Residue replacements in a minibinder for a DUF3443 family protein

The starting design was an 88-residue minibinder that laid its first strand alongside a strand of its target, a DUF3443 family protein from Azorhizobium caulinodans. All structures and binding outcomes described here were computed, and none came from an experiment.

Target sequence: MPGPPLARPPTFNNGIVIDLPAPAGPGAREVHGTLTFGVGTAGNNQLGRAHLLPLRPDGRFTTLYKGQTITDSYIDSGTESYIFTDPALPRCARVNWAYCMAPETSLQAAVSGGNAAPVDVRFRVGNFEAIRDLKLGAVAGAAVAANGGRSEFVWGAPFFMGRRVSVLIQGMSPPGQPDIKGPLYAFTP

Starting binder sequence: MAENDFTLDLVYRATDDGKARLSFRQEVNAEGYGRVNMQIEFDADGKLRVSMRREGSEEEVVKEANVLSDDPEDMLELVLEALEELEE

Structure prediction before any mutation:
């Protein structure tokens, strides 16, 4: 083992865990949770019974939604809404590129990576105009239509609300679990 | 199993223009580096900024990158780079 050049201890360099509470009511201006560096390295960052979603090297995976197979879907906490095409969902009157469900409604898709069996994921779609009018930045139900009706599914920041999401970096595993290897997301229902 | 000393408070909120962003601010015990005040910001325009200071020090280390998404590898890389500079 090299001496002084080994400056990066491995106890927190295999990934991260993001744990956000569900916002109250239709949403909040902000929510407070935790970010932990490392996966499976301590008592508070164990994978437990989380669903595992292996990713391609580009971070993409397959979403199955109402007969659509979207092979280039991805999770992105920096995108404030879900993005997908569903002609059956009502569009907002003013913000007509977004969905406005009344009441806020639970929908379901399945996600799969590699050869893994699909895992059902529930998500919510509410009233995008109300969310924007109230300036709610932390919401479970913000969703917009994909540009041009294209077959797209982006799992934006609402996916993280009320969920514990672990991310393993490519080539890394939790200690003692070499069969679980990134790149992957692991998440709780 | 021992508690993880590298856990930060996470704030998720809208920006002034209605875009979402992640912001982290907490004092942490970074393994091998002692207690460190750390702030990490990622905005919807793809700017990632990490700033650090040892507890009780006025010297601040800042690392920035433009990223397309909140890629955990980029975030972790900047954190490790900043810790290495603090060691100097």
């Amino acid at each position: 083992m090299p001496g002084p050049p080994l400056a990066r201890p491995p106890t927190f360099n295999n990934g991260i865990v993001i744990d956000l509470p569900a916002p109250a009511g239709p949403g909040a201006r902000e929510v407070h949770g935790t970010l932990t560096f490392g996966v499976g390295t301590a008592g508070n960052n164990q994978l437990g019974r989380a669903h595992l979603l292996p990713l391609r090297p580009d971070g993409r995976f397959t979403t199955l939604y109402k007969g659509q197979t979207i092979t280039d879907s991805y999770i992105d906490s920096g995108t404030e809404s879900y993005i997908f095409t569903d002609p059956a969902l009502p569009r907002c009157a003013r913000v007509n590129w977004a969905y406005c469900m009344a009441p806020e409604t639970s929908l379901q898709a399945a996600v799969s990576g590699g050869n893994a069996a699909p895992v059902d994921v529930r998500f919510r779609v509410g009233n995008f105009e109300a969310i924007r009018d109230l300036k709610l930045g932390a919401v479970a139900g913000a969703a917009v239509a994909a540009n041009g009706g294209r077959s797209e599914f982006v799992w934006g920041a609402p996916f993280f609300m009320g969920r514990r999401v672990s991310v393993l970096i490519q080539g890394m595993s939790p200690p003692g679990q070499p069969d679980i290897k990134g790149p992957l997301y692991a998440f709780t229902p | 199993m021992a508690e993880n000393d590298f856990t930060l408070d996470l704030v998720y909120r809208a920006t002034d223009d209605g875009k979402a962003r992640l912001s982290f601010r907490q004092e942490v015990n970074a393994e091998g580096y002692g207690r460190v005040n750390m702030q990490i910001e990622f905005d919807a325009d793809g700017k990632l900024r990490v700033s650090m200071r040892r507890e009780g020090s006025e010297e601040e280390v800042v690392k920035e990158a433009n990223v397309l998404s909140d890629d955990p590898e980029d975030m972790l890389e900047l954190v490790l780079e900043a810790l290495e500079e603090l060691e100097e």

Binder Phe6, Leu8, Leu10 and Tyr12 formed backbone hydrogen bonds with target Phe37, Leu35, Gly33 and Val31, respectively. The binder's helix covered a largely hydrophobic patch that included target Phe12, Ile16, Phe37 and Ile169. Each variant was made from the best design so far, called the working design, and displaced it only if predicted to bind better.

The first variant combined I40V and L80A, at binder residues that rested on target Phe37 and Phe12, respectively. After these replacements, predicted affinity was about level with the working design. The binder shifted, with its Val40 meeting target Leu35 and its Ala80 only grazing target Pro9 and Pro10. New contacts elsewhere may have offset the lost packing.

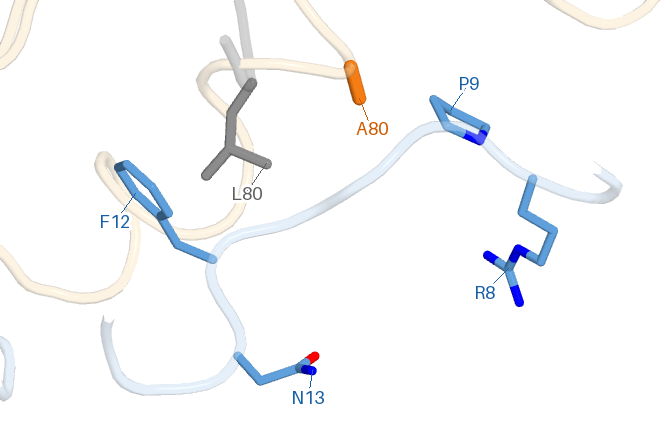
L80A is shown near target Arg8, Pro9, Phe12 and Asn13, with the old side chain gray, the new one orange and target residues blue. These views use one predicted model apiece and draw its polar contacts as dashes; the discussion ignores those that don't recur across predictions.

L8F and E31Q replaced a strand leucine lying against target Phe37 and a loop glutamate touching target Pro9. Computed affinity roughly matched the working design. Binder Phe8 kept the leucine's backbone bond and packing, suggesting room for a ring, while binder Gln31 made no lasting contact.

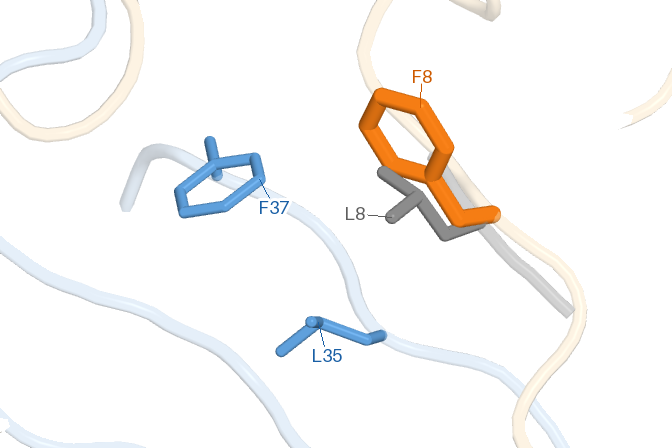
L8F is shown beside target Leu35 and Phe37.

D5S and L68R changed two loop residues that had no stable hold on the target. With both introduced, predicted affinity rose, and this variant became the working design. In a shifted pose, binder Arg68 hydrogen-bonded to the backbone of target Ile75, binder Asn4 bonded to target Thr41, and binder Ser5 brushed the same target loop. The new bonds may have helped, but neither replacement was tested alone.

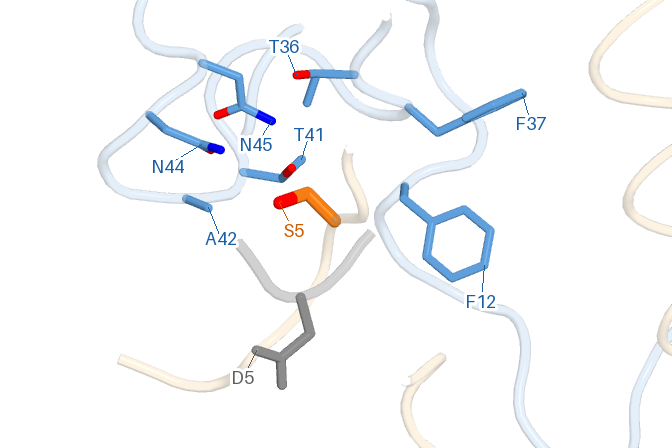
D5S is shown near target Thr41, Ala42 and Asn44, with the old binder superimposed on the new pose.

S5N and A14R replaced that serine and a strand alanine that skimmed target Arg29 and Gly137. The resulting binder showed near parity in modelled affinity. Its Asn5 hydrogen-bonded to target Asn44 and its Arg14 formed a salt bridge with target Glu80. Losses elsewhere, including a salt bridge from binder Arg13 to target Glu30, possibly cancelled these gains.

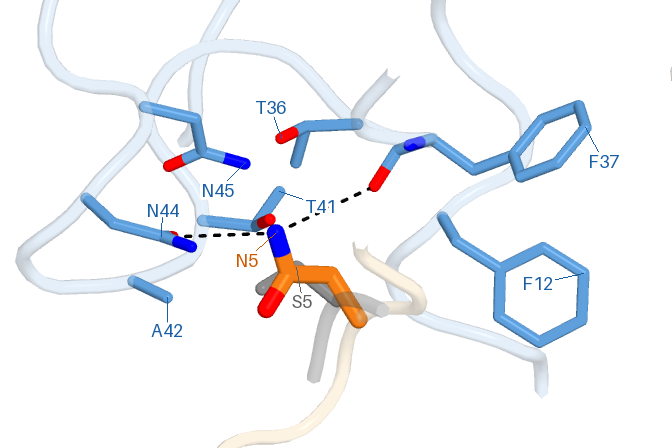
S5N is shown near target Thr41, Asn44 and Asn45.

Y12S, L76T and L83T put small polar groups in place of larger side chains. Binder Tyr12 had lain against target Leu20, Ala138, Ala157 and Met161, binder Leu76 against target Phe12, Asn13, Phe37 and Ile169, and binder Leu83 lightly against target Phe12. Predicted affinity decreased sharply. No reliable bound arrangement emerged, so lost hydrophobic burial was a plausible cause that could not be traced to any one position.

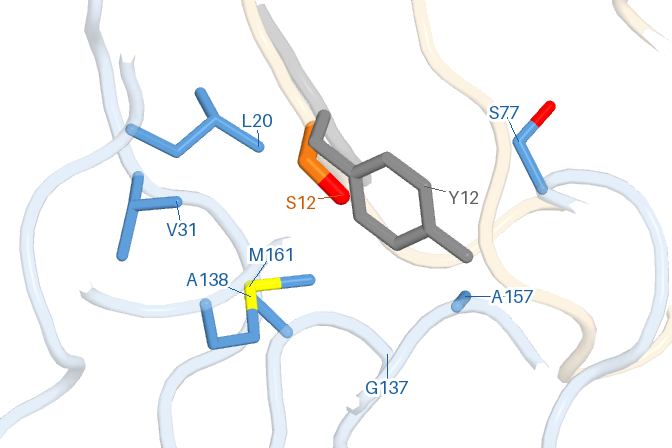
Y12S is shown with target Leu20, Ala138, Ala157 and Met161.

S5Y and L8N changed the loosely engaged loop serine and the leucine on target Phe37. With these introduced, computed affinity fell. Binder Tyr5 reached target Ala42 and Asn44, while binder Asn8 kept its backbone bond but lost the packing. A polar amide was probably a poor partner for the target's aromatic ring.

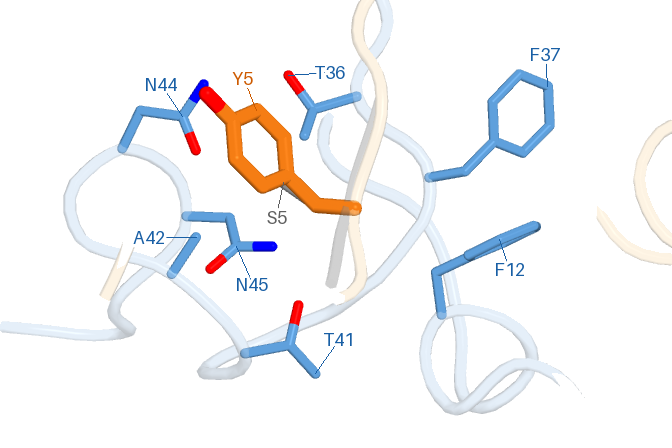
S5Y is shown near target Phe37, Ala42 and Asn44.

F6W, L8F and L76R altered three binder residues that all touched target Phe37. The variant showed a loss in predicted affinity. The pose moved, binder Trp6 exchanged target Phe12 for Pro9 and Pro10, and binder Arg76 retained only target Asn13. Since L8F had been tolerated earlier, the larger ring at position 6 or the charge at 76 seemed the likelier cause.

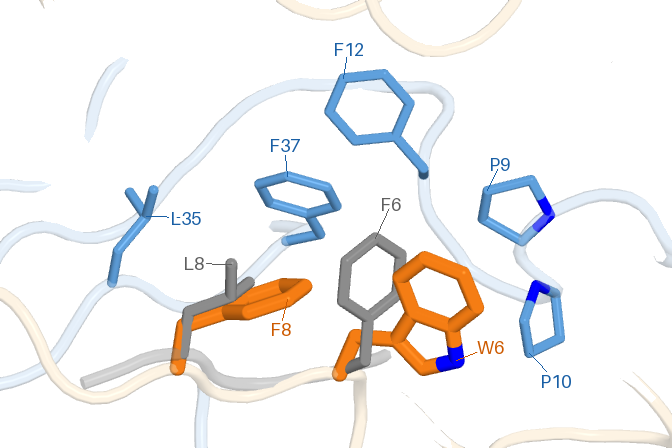
F6W and L8F are shown with target Pro9, Pro10, Phe12, Leu35 and Phe37.

A14R was next paired with F24A, which shortened a second-strand side chain resting on target Leu35. Predicted affinity increased greatly, and the variant became the working design. Binder Arg14 again bridged to target Glu80, while binder Ala24 still touched target Leu35, now joined by binder Leu10. Removing the ring may have let the first strand settle, or the salt bridge may have paid off in the absence of S5N; the two were not separated.

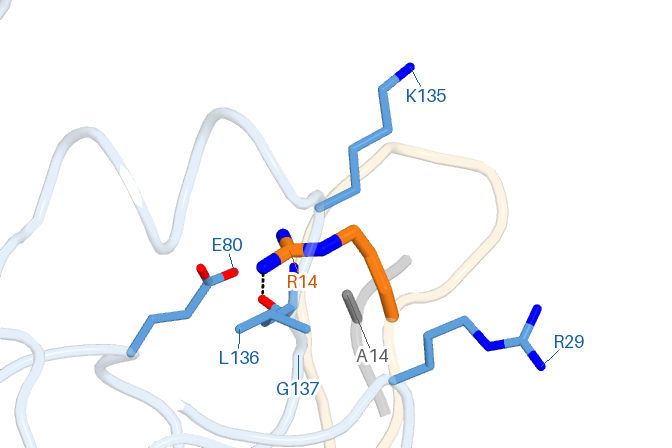
A14R is shown with target Arg29, Glu80 and Gly137.

E3D and E73A replaced a loop glutamate grazing target Thr11 and a helix glutamate that touched target Ile169 and bonded to the backbone of target Gln170. With these introduced, modelled affinity held roughly steady. Binder Asp3 remained peripheral, and binder Ala73 kept the packing without the hydrogen bond, which was apparently dispensable.

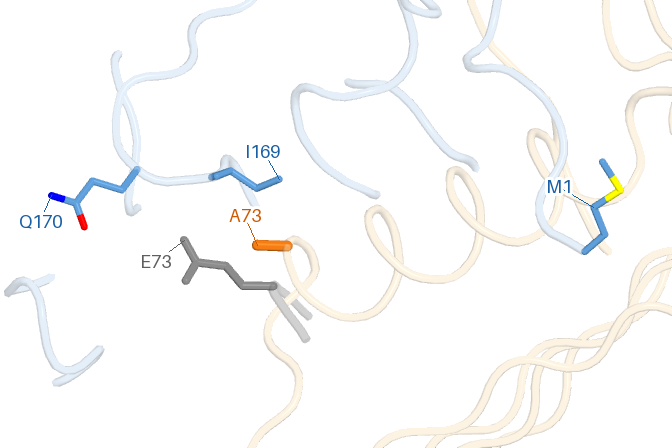
E73A is shown beside target Ile169 and Gln170.

T7N, L8I and G32D changed a threonine hydrogen-bonded to target Thr36 and Asn44, the leucine on target Phe37, and a loop glycine with no regular partner. The binder then showed a loss in predicted affinity. Its Ile8 stayed packed and its Asp32 gained a salt bridge to target Arg8, but its Asn7 lost the threonine's hydrogen bonds, which perhaps mattered more.

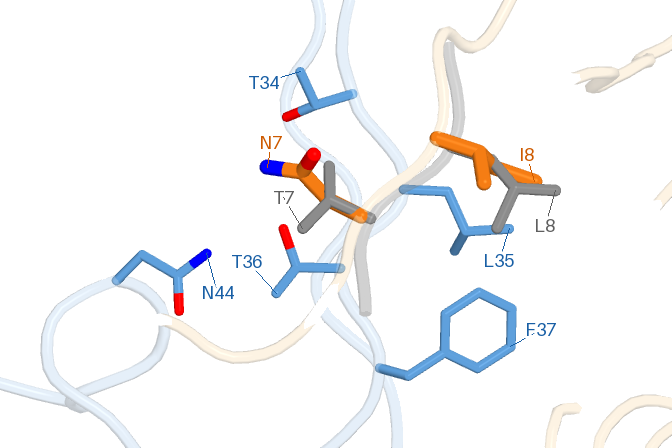
L8I and T7N are shown with target Leu35, Thr36, Phe37 and Asn44.

L8P and S69I replaced the same strand leucine and a loop serine just reaching target Asp76. Computed affinity decreased steeply. Binder Pro8 retained packing and a backbone bond to target Leu35, and binder Ile69 made only glancing contacts, so the contacts did not explain the drop. Proline lacks an amide hydrogen and restricts the backbone, and it may have strained the strand.

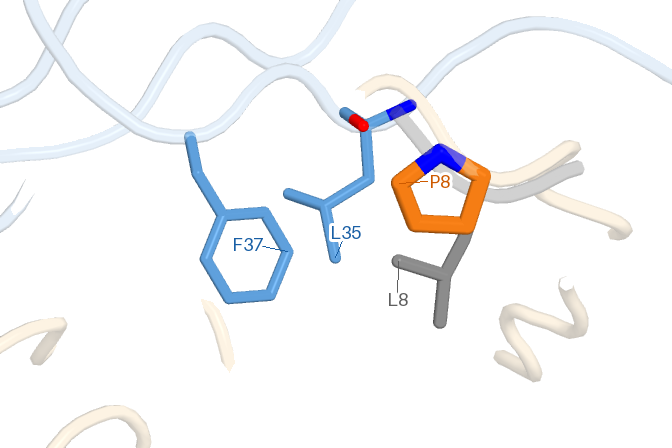
L8P is shown beside target Leu35 and Phe37.

F6V and L10F shrank the residue on target Phe12 and Phe37 and enlarged the one on target Leu20, Thr34 and Leu35. With both introduced, predicted affinity fell. Each kept its partners, and binder Phe10 added target Ile18. The cause was therefore unclear, although thinner coverage by valine or crowding by phenylalanine was possible.

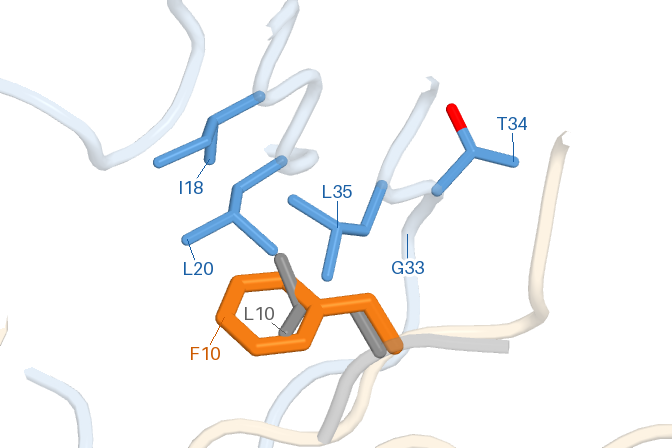
L10F is shown with target Ile18, Leu20, Thr34 and Leu35.

L10F was then combined with A24S and L76Y. Binder Ala24 had touched target Leu35, and binder Leu76 had covered target Asn13, Gly15, Phe37 and Ile169. This variant showed a large loss in expected affinity. Binder Ser24 left target Leu35, while binder Tyr76 hydrogen-bonded to the backbone of target Phe12, Asn13, Gly15 and Gly38. Those bonds may not have repaid the cost of added bulk and polarity in a hydrophobic region.

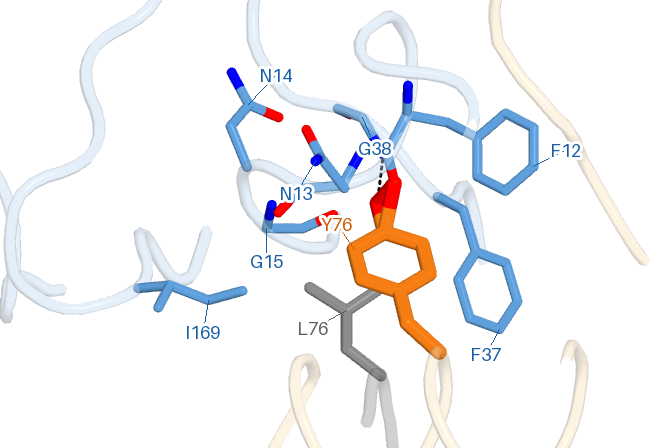
L76Y is shown with target Phe12, Asn13, Gly15, Phe37 and Gly38.

S5N and L8F were tried again with D70T, at a loop aspartate that touched and hydrogen-bonded to target Ser77. Predicted affinity decreased. Binder Thr70 kept the bond but not the packing, binder Asn5 had no stable contact, and binder Asn4 lost its bond to target Thr41. Binder Phe8 packed as before, so the loop replacements seemed the likelier source.

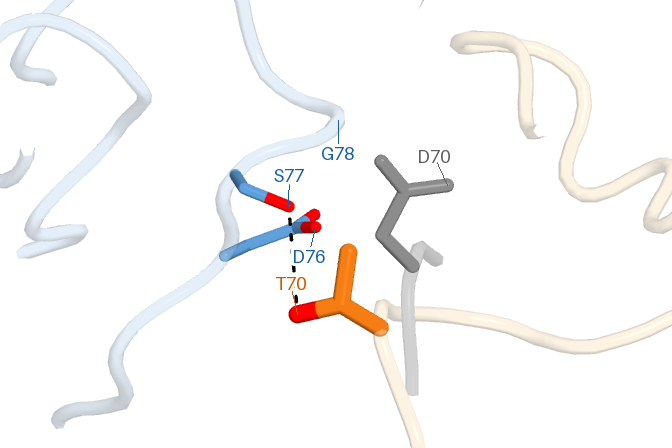
D70T is shown beside target Asp76, Ser77 and Gly78.

Y33E, S69H and E73F replaced residues that grazed target Leu6 and Asp76, together with the glutamate on target Ile169 and Gln170. With these introduced, computed affinity fell sharply. Binder Glu33 lost contact, whereas binder His69 met target Tyr74 and Asp76 and binder Phe73 spread over target Val167, Leu168, Ile169 and Pro183. Binder Ile40 left target Phe37, hinting that added bulk at the edge disturbed the central packing.

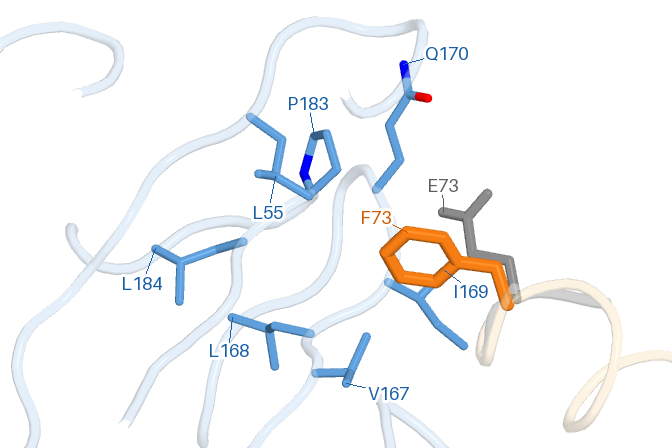
E73F is shown with target Val167, Leu168, Ile169 and Pro183.

L10F was also joined to V11A and L83N. Binder Val11 had rested on target Glu30 and His32, and binder Leu83 on target Phe12. The variant showed a large loss in predicted affinity. Binder Ala11 kept only target His32, and binder Asn83 turned to target Pro4 and Leu6. Lost nonpolar packing may have compounded any crowding at position 10.

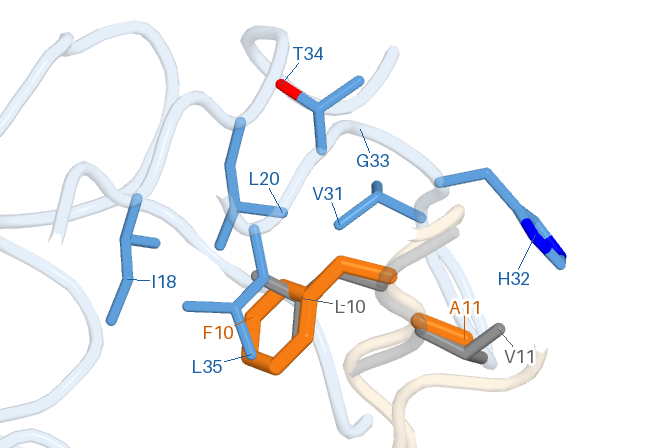
L10F and V11A are shown with target Ile18, Leu20, His32 and Leu35.

R14K, P72A and E73T changed the arginine paired with target Glu80, a helix proline on target Ile16 and Val167, and the glutamate on target Ile169 and Gln170. Predicted affinity increased, and the variant became the working design. Binder Lys14 kept the salt bridge and added target Gly137, binder Ala72 kept the proline's partners, and binder Thr73 only brushed target Ile169. Binder Leu76 now reached target Ile16, suggesting a better-seated helix, though no single replacement could be credited.

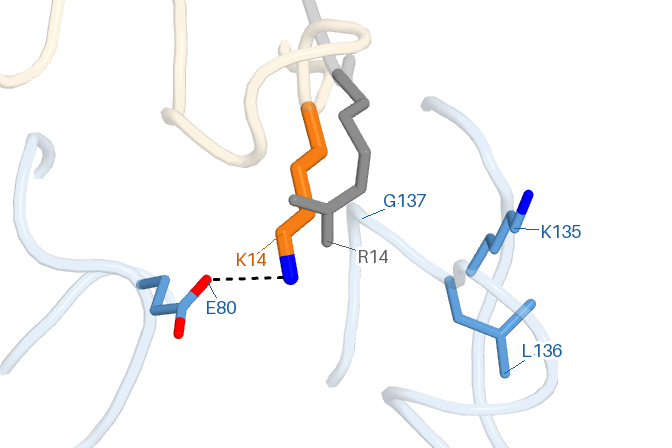
R14K is shown with target Glu80, Lys135, Leu136 and Gly137.

This design was the best overall, carrying D5S, A14K, F24A, L68R, P72A and E73T. Its interface was modelled with confidence, and it was predicted to bind far better than the start.

Final binder sequence: MAENSFTLDLVYRKTDDGKARLSARQEVNAEGYGRVNMQIEFDADGKLRVSMRREGSEEEVVKEANVRSDDATDMLELVLEALEELEE

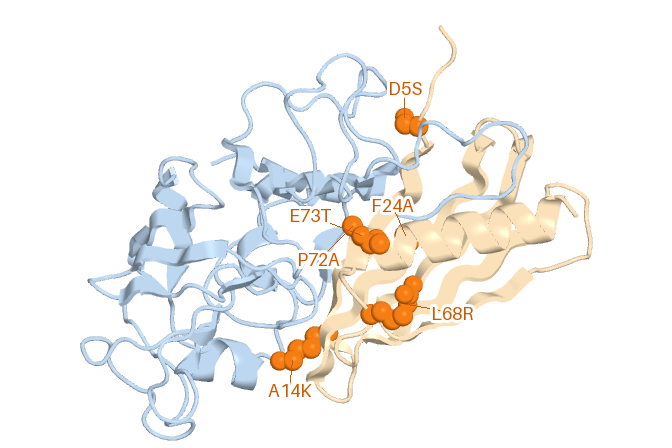
The whole final complex is shown with the target pale blue, the binder pale orange and side chains that differ from the start as orange spheres.

The predictions favored a binder strand paired with the target's backbone from Val31 to Phe37. On the binder, this meant phenylalanine at 6, a hydrogen-bonding threonine at 7, leucine or phenylalanine at 8, leucine at 10, valine at 11 and tyrosine at 12, supported by helix leucines at 76 and 83 over target Phe37 and Phe12. The favored combinations added a positive side chain at binder position 14 facing target Glu80, small residues at 5, 24, 72 and 73, and arginine at 68.

Although replacements were always tested in groups, the predictions argued against proline or asparagine at binder position 8, resizing the ring at 6, phenylalanine at 10, and polar or charged replacements at 12, 76 and 83. Additional contacts alone did not ensure better predicted binding, particularly when the strand or its hydrophobic support was disturbed.